# Reading a minibinder's interface with a DUF7739 protein

The starting design is a helical minibinder of 86 residues. It lays its second and third helices against the target, a DUF7739 domain-containing protein from Streptomyces.

Starting design: MTMNEKLLALIERYKARGATEQGYHDFMDDLFDLLEELDDAGPSESDIENFYGVYEAFSEAGLDLPKFARRLDESIAATRRQMAAQ

Target: MTTGIRISHSTGQTRSALTISNLGQQLAHVLPARDWRKIQHLFGGRFADIAHIPSREAGKIADILCKAAGDRRMPSEWADLARLFADAGHRAARSGQTWTWE

A model of the two together, with the target as the first chain:
Amino acid sequence: MTTGIRISHSTGQTRSALTISNLGQQLAHVLPARDWRKIQHLFGGRFADIAHIPSREAGKIADILCKAAGDRRMPSEWADLARLFADAGHRAARSGQTWTWE
Amino acid sequence: MTMNEKLLALIERYKARGATEQGYHDFMDDLFDLLEELDDAGPSESDIENFYGVYEAFSEAGLDLPKFARRLDESIAATRRQMAAQ
Repeated sequence: MTTGIRISHSTGQTRSALTISNLGQQLAHVLPARDWRKIQHLFGGRFADIAHIPSREAGKIADILCKAAGDRRMPSEWADLARLFADAGHRAARSGQTWTWE
Repeated sequence: MTMNEKLLALIERYKARGATEQGYHDFMDDLFDLLEELDDAGPSESDIENFYGVYEAFSEAGLDLPKFARRLDESIAATRRQMAAQ
């Protein structure tokens, strides 16, 4: 039985830990080290605790995800997923709400 | 002020305010800004490891306020040890 991780401020989307880890590998390939350091903890496939990302930080992380999604080296299906995550993060930021990965 | 001094001052400020939900949000915003300042300064590998370790520990604590309070105390002690060992 696989339990999905829910990304708040999306339309109920859940993703497996493996999918999130694989997205992380794609992000690490195209992001500068300084950007990857800010988000890598979200993509480690280790969800012992629920992630609670403050609203302004969520906007900054979403911007990083958009940067990766726009990189030509990013396969289109992974870029689409990164943009979906970024959209959720931006929604949390615009609403002043915590962005959660649970 | 050195980057380590800035980090210590930041953590001490939020310990003094007490571990509240708004305090966590404000702390993480300020910490993120400090990480950007660190990255702009061309940090050593040791500085990157220390600062981002702190960031990840607080990110994992989240809105578990007792855990947030514990991380503040632990991080003050750890940062002071780092500064003393320079």

On the binder's helix 2, the acidic D29, D33, E36, D39 and D40 face the target's basic R34, R37, K38, R56 and K60. From helix 3, the binder's Y52 and Y55 meet target K38, and its E56 rests on target H41. All structures and binding effects here are computed estimates, which only experiments could confirm.

Each mutant is made from the running best, initially the starting design, and its replacements are kept only if predicted binding improves.

## Mutant 1

Can you tell me whether Y55V+L63T improves this binder's affinity for the target?

Prediction: No, affinity drops sharply.

Binder Y55 packs against target K38, H41 and E57, hydrogen-bonding to E57 and the K38 backbone, while binder L63 rests on target H52. The mutant has no reliable placement. Valine lacks tyrosine's reach and hydroxyl, a plausible cause, though L63T may contribute.

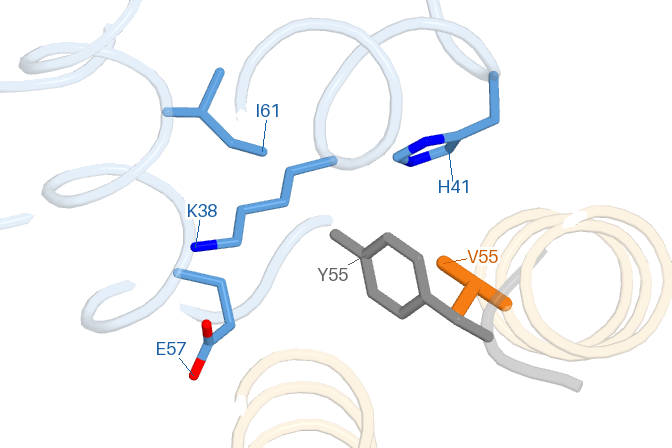
Y55V beside target K38, H41, E57 and I61, with the old side chain gray, the new one orange and target residues blue. Throughout, dashed lines are the polar contacts of just the one model drawn; a bond that most other predictions lack is treated as absent in the text.

## Mutant 2

How would Y24F+Y52I+E56Q change the binder's engagement with the target?

Prediction: It weakens engagement greatly.

Binder F24 still meets target P54, but the binder shifts. Where its Y52 lies against target R37 and hydrogen-bonds to K38, I52 sits by target Q40 and H41. Binder Q56 only grazes target H41 and R46. Losing the tyrosine at 52 may unseat helix 3.

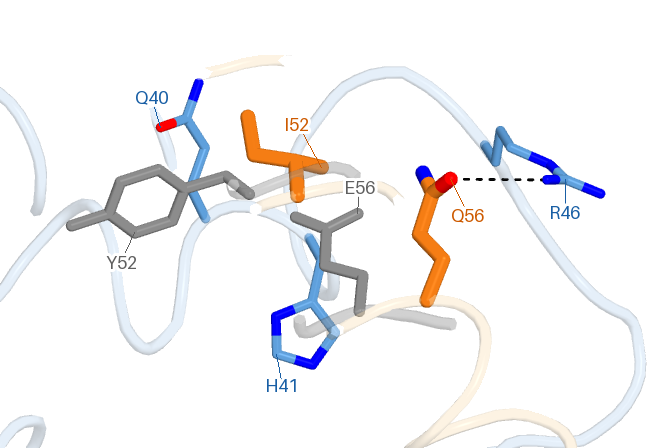
Y52I and E56Q with target Q40, H41 and R46, the old binder overlaid on the new pose.

## Mutant 3

With E12K+H25Y+L38D, does the binder become less sticky toward the target?

Prediction: Yes, far less sticky.

Of the original residues, only H25 holds steady contacts, with target P54 and T98. No convincing complex emerges for the mutant. Tyrosine may fit poorly, or a charge in place of L38 may destabilize the binder's helix 2.

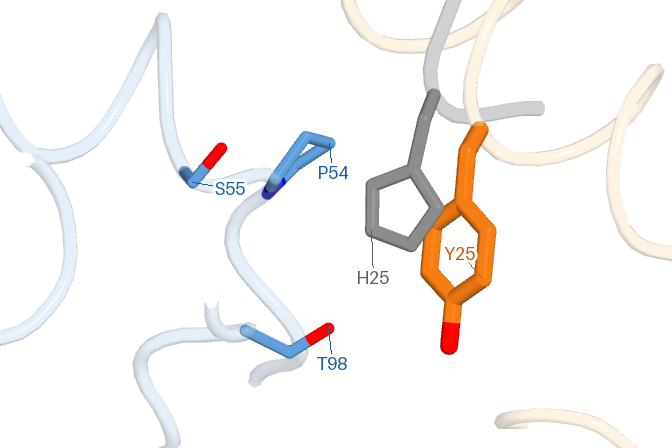
H25Y near target P54, S55 and T98.

## Mutant 4

Does H25W+F32E gain or lose affinity compared with the running best?

Prediction: It loses a great deal of affinity.

Binder F32 lies across target K38, E57 and K60, whose charged tips sit on hydrocarbon stems. Glutamate probably covers those stems poorly and may repel E57. The mutant's position is uncertain, however, and the bulky W25 could also interfere near target P54.

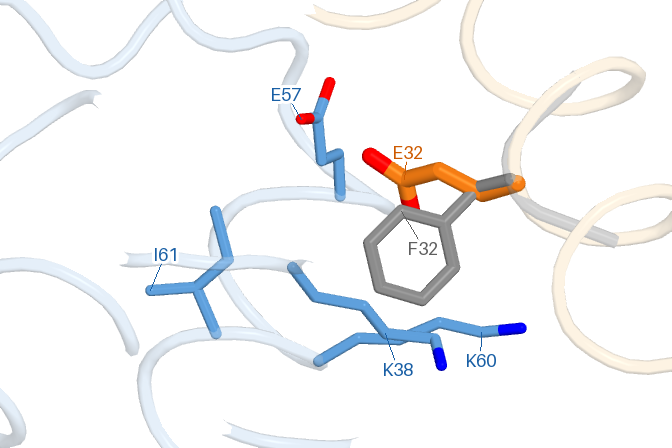
F32E overlaid on the earlier pose, with target K38, E57, K60 and I61.

## Mutant 5

Does F32Y+Y55D favour or disfavour binding to the target?

Prediction: It strongly disfavours binding.

Both original rings touch target K38 and E57, and the mutant finds no dependable docking position. Y55D removes a ring and offers E57 a like charge in place of a hydrogen bond. That seems the harsher replacement, although F32Y is not tested alone.

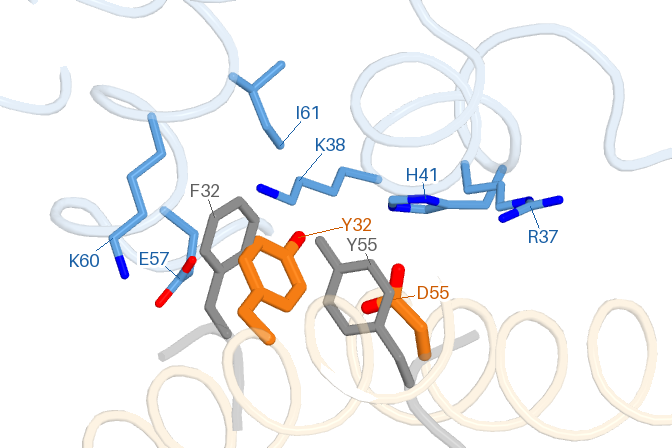
F32Y and Y55D among target R37, K38, H41, E57, K60 and I61.

## Mutant 6

Which better describes D29W+I48V+L63N: a stronger binder than the running best, or a weaker one?

Prediction: A weaker one.

Binder W29 lies along target R56 and K60 but cannot keep aspartate's salt bridge to R56. Binder V48 still reaches target R37, whereas N63 lets go of target H52. Tryptophan's bulk or the lost loop contact could be responsible.

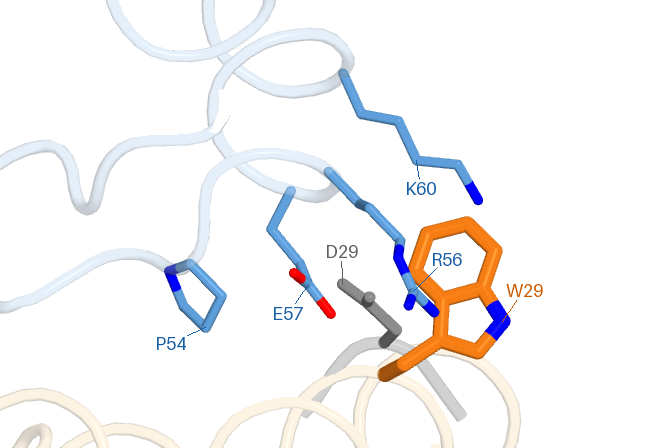
D29W with target P54, R56, E57 and K60.

## Mutant 7

Would you say that I11L+D29N improves affinity for the target?

Prediction: No, affinity is about steady.

Binder position 11 stays out of contact. N29 gives up the salt bridge to target R56, yet still leans on it and hydrogen-bonds to the target's E57 backbone. That bridge therefore looks dispensable. The starting design remains the running best.

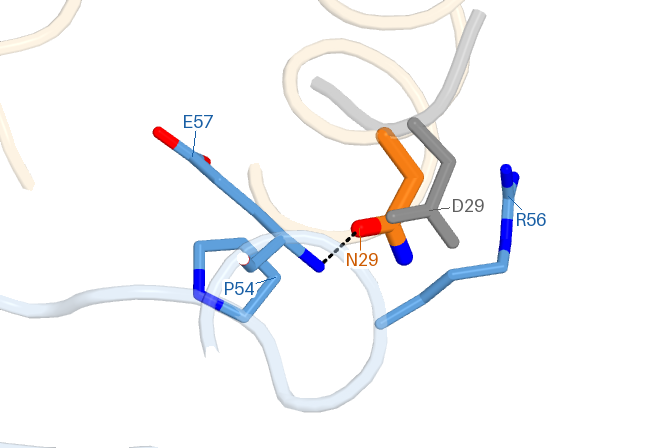
D29N beside target P54, R56 and E57.

## Mutant 8

What would I48E+Y52F+K67N do to engagement with the target?

Prediction: It weakens engagement severely.

Binder I48 and Y52 both rest on target R37. Y52F removes the hydroxyl that can bond to target K38, and K67N removes the charge paired with target D49. Either loss could matter, but without a trustworthy mutant complex the cause stays open.

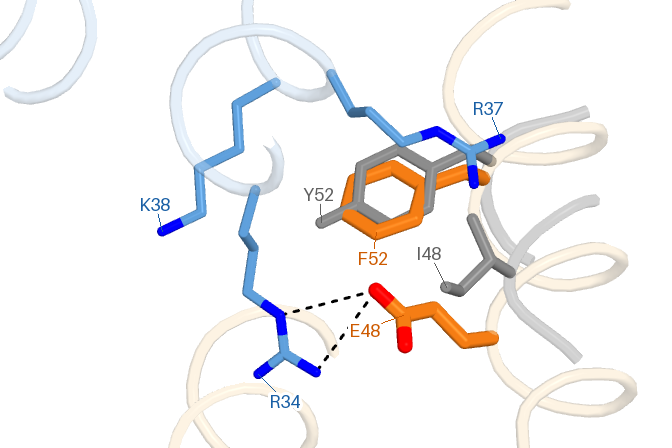
Y52F and I48E near target R34, R37 and K38.

## Mutant 9

Does S59A+L63H make the binder less sticky toward the target?

Prediction: Yes, much less sticky.

Binder A59 settles on target H41, which serine only brushes, but H63 trades leucine's packing against target H52 for a glancing touch on I50. Distant salt bridges to target R34 and R37 also disappear, suggesting a disturbance across the interface.

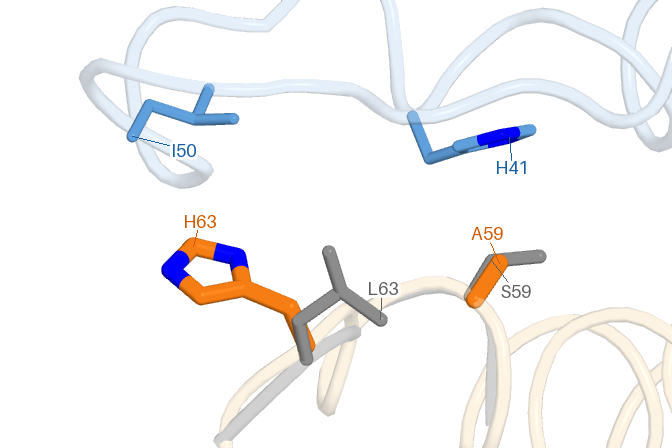
L63H and S59A with target H41 and I50, the old binder overlaid on the new pose.

## Mutant 10

Compared with the running best, does D29A+Y52E gain or lose affinity?

Prediction: It loses affinity heavily.

The binder gives up a carboxylate facing target R56 and a ring lying on target R37 and K38, and no clear binding mode remains. Glutamate might seem suited to those basic neighbours, but charge probably cannot substitute for tyrosine's broad surface.

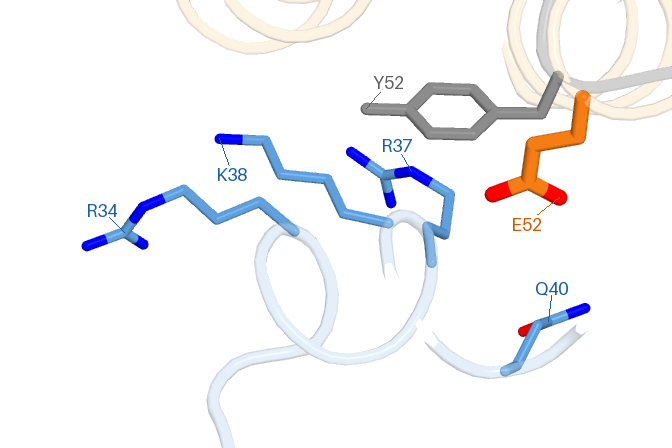
Y52E among target R34, R37, K38 and Q40.

## Mutant 11

Is binding favoured or disfavoured by D33I+Y55A+S59N?

Prediction: It is strongly disfavoured.

Isoleucine cannot reproduce binder D33's salt bridges to target R56 and K60, and alanine removes the Y55 ring. The mutant cannot be placed with confidence. Both losses are plausible causes, while the effect of changing the lightly engaged S59 is unclear.

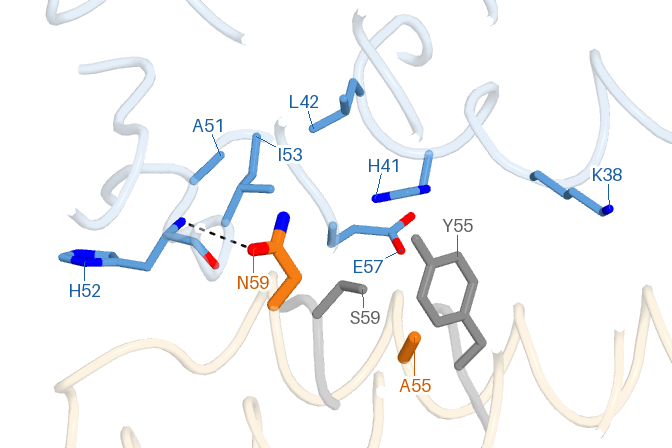
Y55A and S59N with target K38, H41, L42, A51, H52, I53 and E57.

## Mutant 12

Is E56Y+S59F a stronger binder than the running best, or a weaker one?

Prediction: A stronger binder.

Where serine hardly reaches, binder F59 nestles against target H41, L42, F47 and A51. Binder Y56 keeps the contact with target H41, adds Q40 and hydrogen-bonds to the R37 backbone. Covering the largely nonpolar patch beneath F59 probably helps, though the two rings' effects cannot be separated. This becomes the running best.

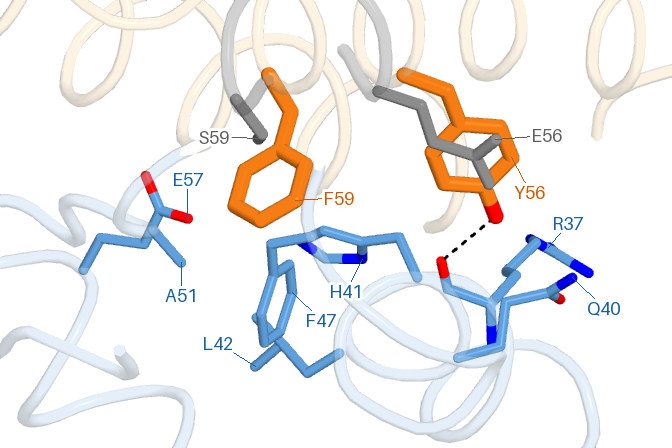
S59F and E56Y with target R37, Q40, H41, L42, F47, A51 and E57.

## Mutant 13

Can you tell me whether F58N+F68W improves affinity for the target?

Prediction: Yes, affinity improves.

Neither binder position touches the target steadily, before or after, so contacts do not explain this. A change in how helices 3 and 4 pack is one possibility. Both replacements are carried forward.

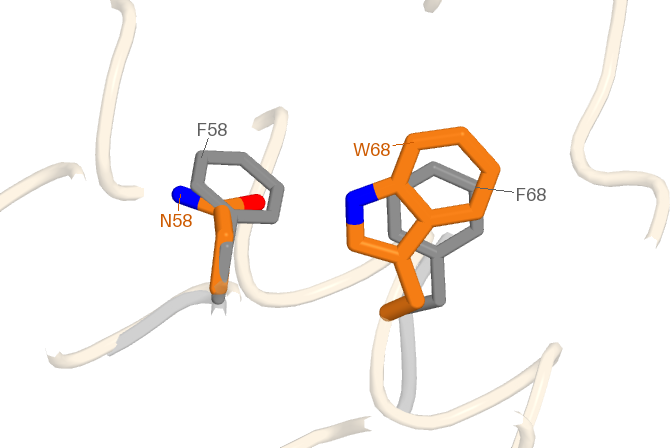
F58N and F68W, with no target residue near enough to draw.

## Mutant 14

How would E36D+I48T alter engagement with the target?

Prediction: It weakens engagement.

The shorter D36 forms salt bridges with target K38 and K60 but loses glutamate's packing against them. Binder T48, like isoleucine, rests on target R37. These modest differences do not clearly explain the decline.

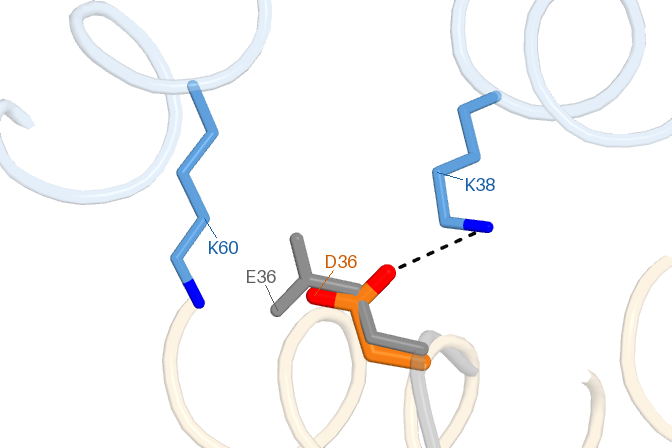
E36D beside target K38 and K60.

## Mutant 15

With L31F+E36D+I48T, does the binder become less sticky?

Prediction: No, about equally sticky.

Only L31F distinguishes this from the previous mutant, so it appears to offset that loss without steadily touching the target. The binder shifts: D36 pairs with target R34 and K38 instead of K60, and T48 merely skims target R37. The running best stands.

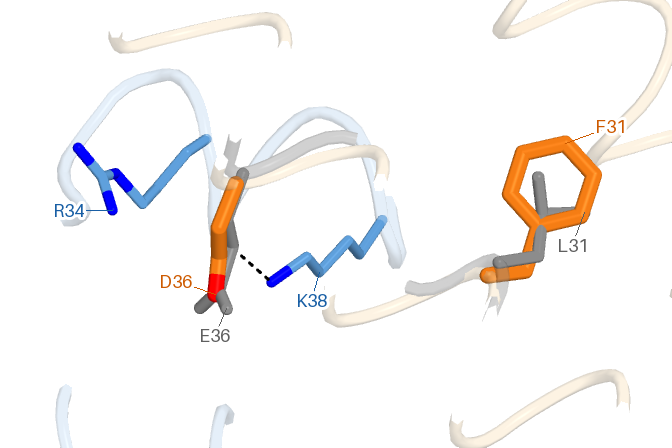
E36D and L31F with target R34 and K38, the old binder overlaid on the new pose.

## Mutant 16

Does D29W+D40Y+Y52W gain or lose affinity relative to the running best?

Prediction: It loses affinity by a wide margin.

Large rings replace the binder's acids facing target R56 and R34, and tryptophan replaces the tyrosine bonded to target K38. No well-defined complex results. Aromatic bulk alone seems insufficient on this basic surface.

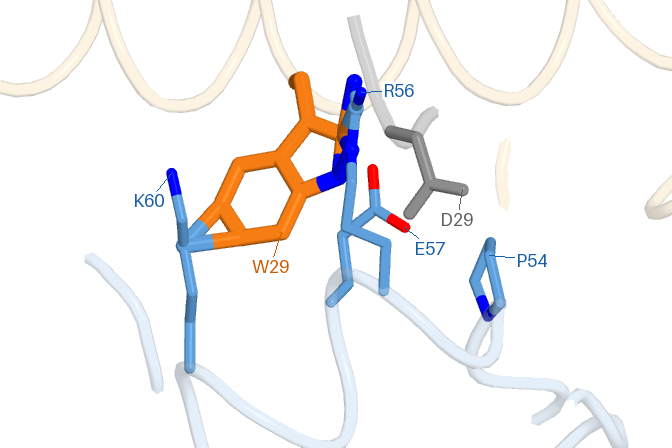
D29W near target P54, R56, E57 and K60.

## Mutant 17

Would H25L+I48T+N50F favour or disfavour binding?

Prediction: It favours binding.

Binder L25 and T48 preserve the packing against target P54 and R37 respectively, while position 50 stays out of contact. Binder D29 gains a hydrogen bond to the target's R56 backbone, and D39 loses its bridge to target R37. Leucine may suit proline's nonpolar ring, but its share is unknown. All three replacements join the running best.

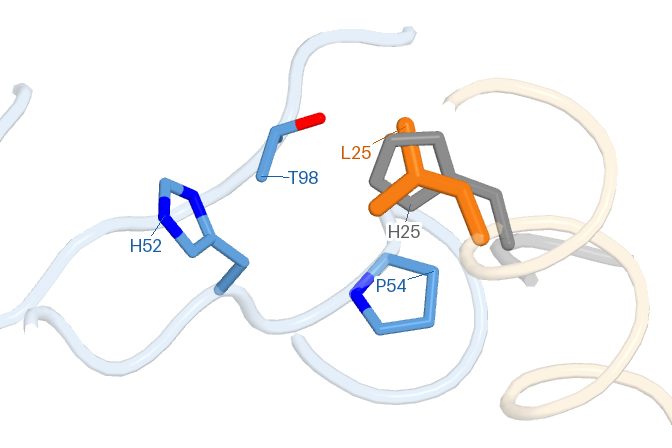
H25L with target H52, P54 and T98.

## Mutant 18

Which describes M3L+E36D+T48E: stronger than the running best, or weaker?

Prediction: Neither; it binds about equivalently.

Binder L3 makes no steady contact. D36 keeps target K60 and adds a salt bridge to K38, while E48 adds one to target R37. Such pairs may barely repay the cost of shedding water. These replacements are not kept.

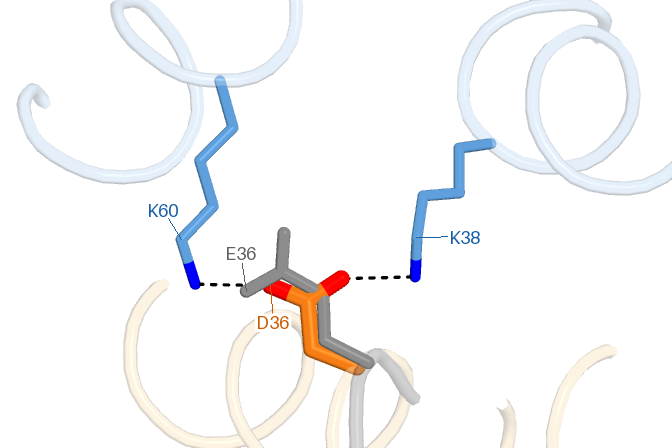
E36D near target K38 and K60.

## Mutant 19

Would you say that E36S+D39E improves affinity for the target?

Prediction: No, affinity holds roughly steady.

Binder S36 exchanges the salt bridge with target K60 for a hydrogen bond to K38. E39 pairs with target R37 instead of K38, and binder Y52 loses its hydrogen bond to that lysine. This polar network seems able to swap partners cheaply. The running best is unchanged.

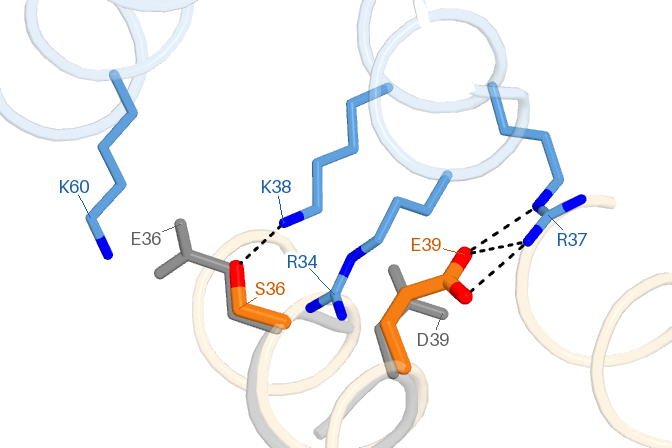
D39E and E36S among target R34, R37, K38 and K60.

## What this target wants

The overall best is mutant 17, which carries H25L+I48T+N50F+E56Y+F58N+S59F+F68W and is predicted to bind far better than the start.

Final design: MTMNEKLLALIERYKARGATEQGYLDFMDDLFDLLEELDDAGPSESDTEFFYGVYYANFEAGLDLPKWARRLDESIAATRRQMAAQ

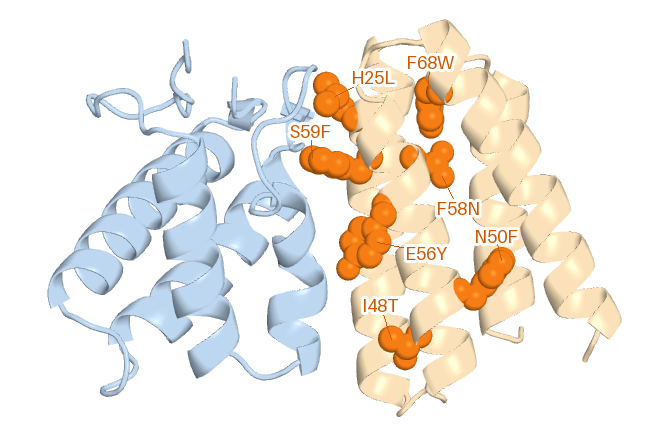
The final complex, with the target pale blue, the binder pale orange and side chains that differ from the start as orange spheres.

The predictions favour an aromatic centre on the binder: F32 across target K38, E57, K60 and I61, Y52 against target R37 and K38, and Y55 hydrogen-bonded to target H41 and E57. They also favour extending it with Y56 and F59 together, over target Q40, H41, L42, F47 and A51. At the edges, nonpolar side chains fit, with binder L25 and M28 on target P54 and binder L63 on target H52. Away from the contacts, the binder's N58 and W68 are favoured as a pair.

Along helix 2, the favoured design presents acids at 29, 30, 33, 36, 39 and 40 to the target's arginines and lysines. Positions 29 and 36 also accept small, neutral polar residues, and extra salt bridges bring no assured gain in predicted affinity.

The predictions argue against tryptophan at binder position 29, polar residues at 63 and, above all, replacing F32, Y52 or Y55. Those replacements always come with others, but every mutant that alters one of these three rings is predicted to bind far worse.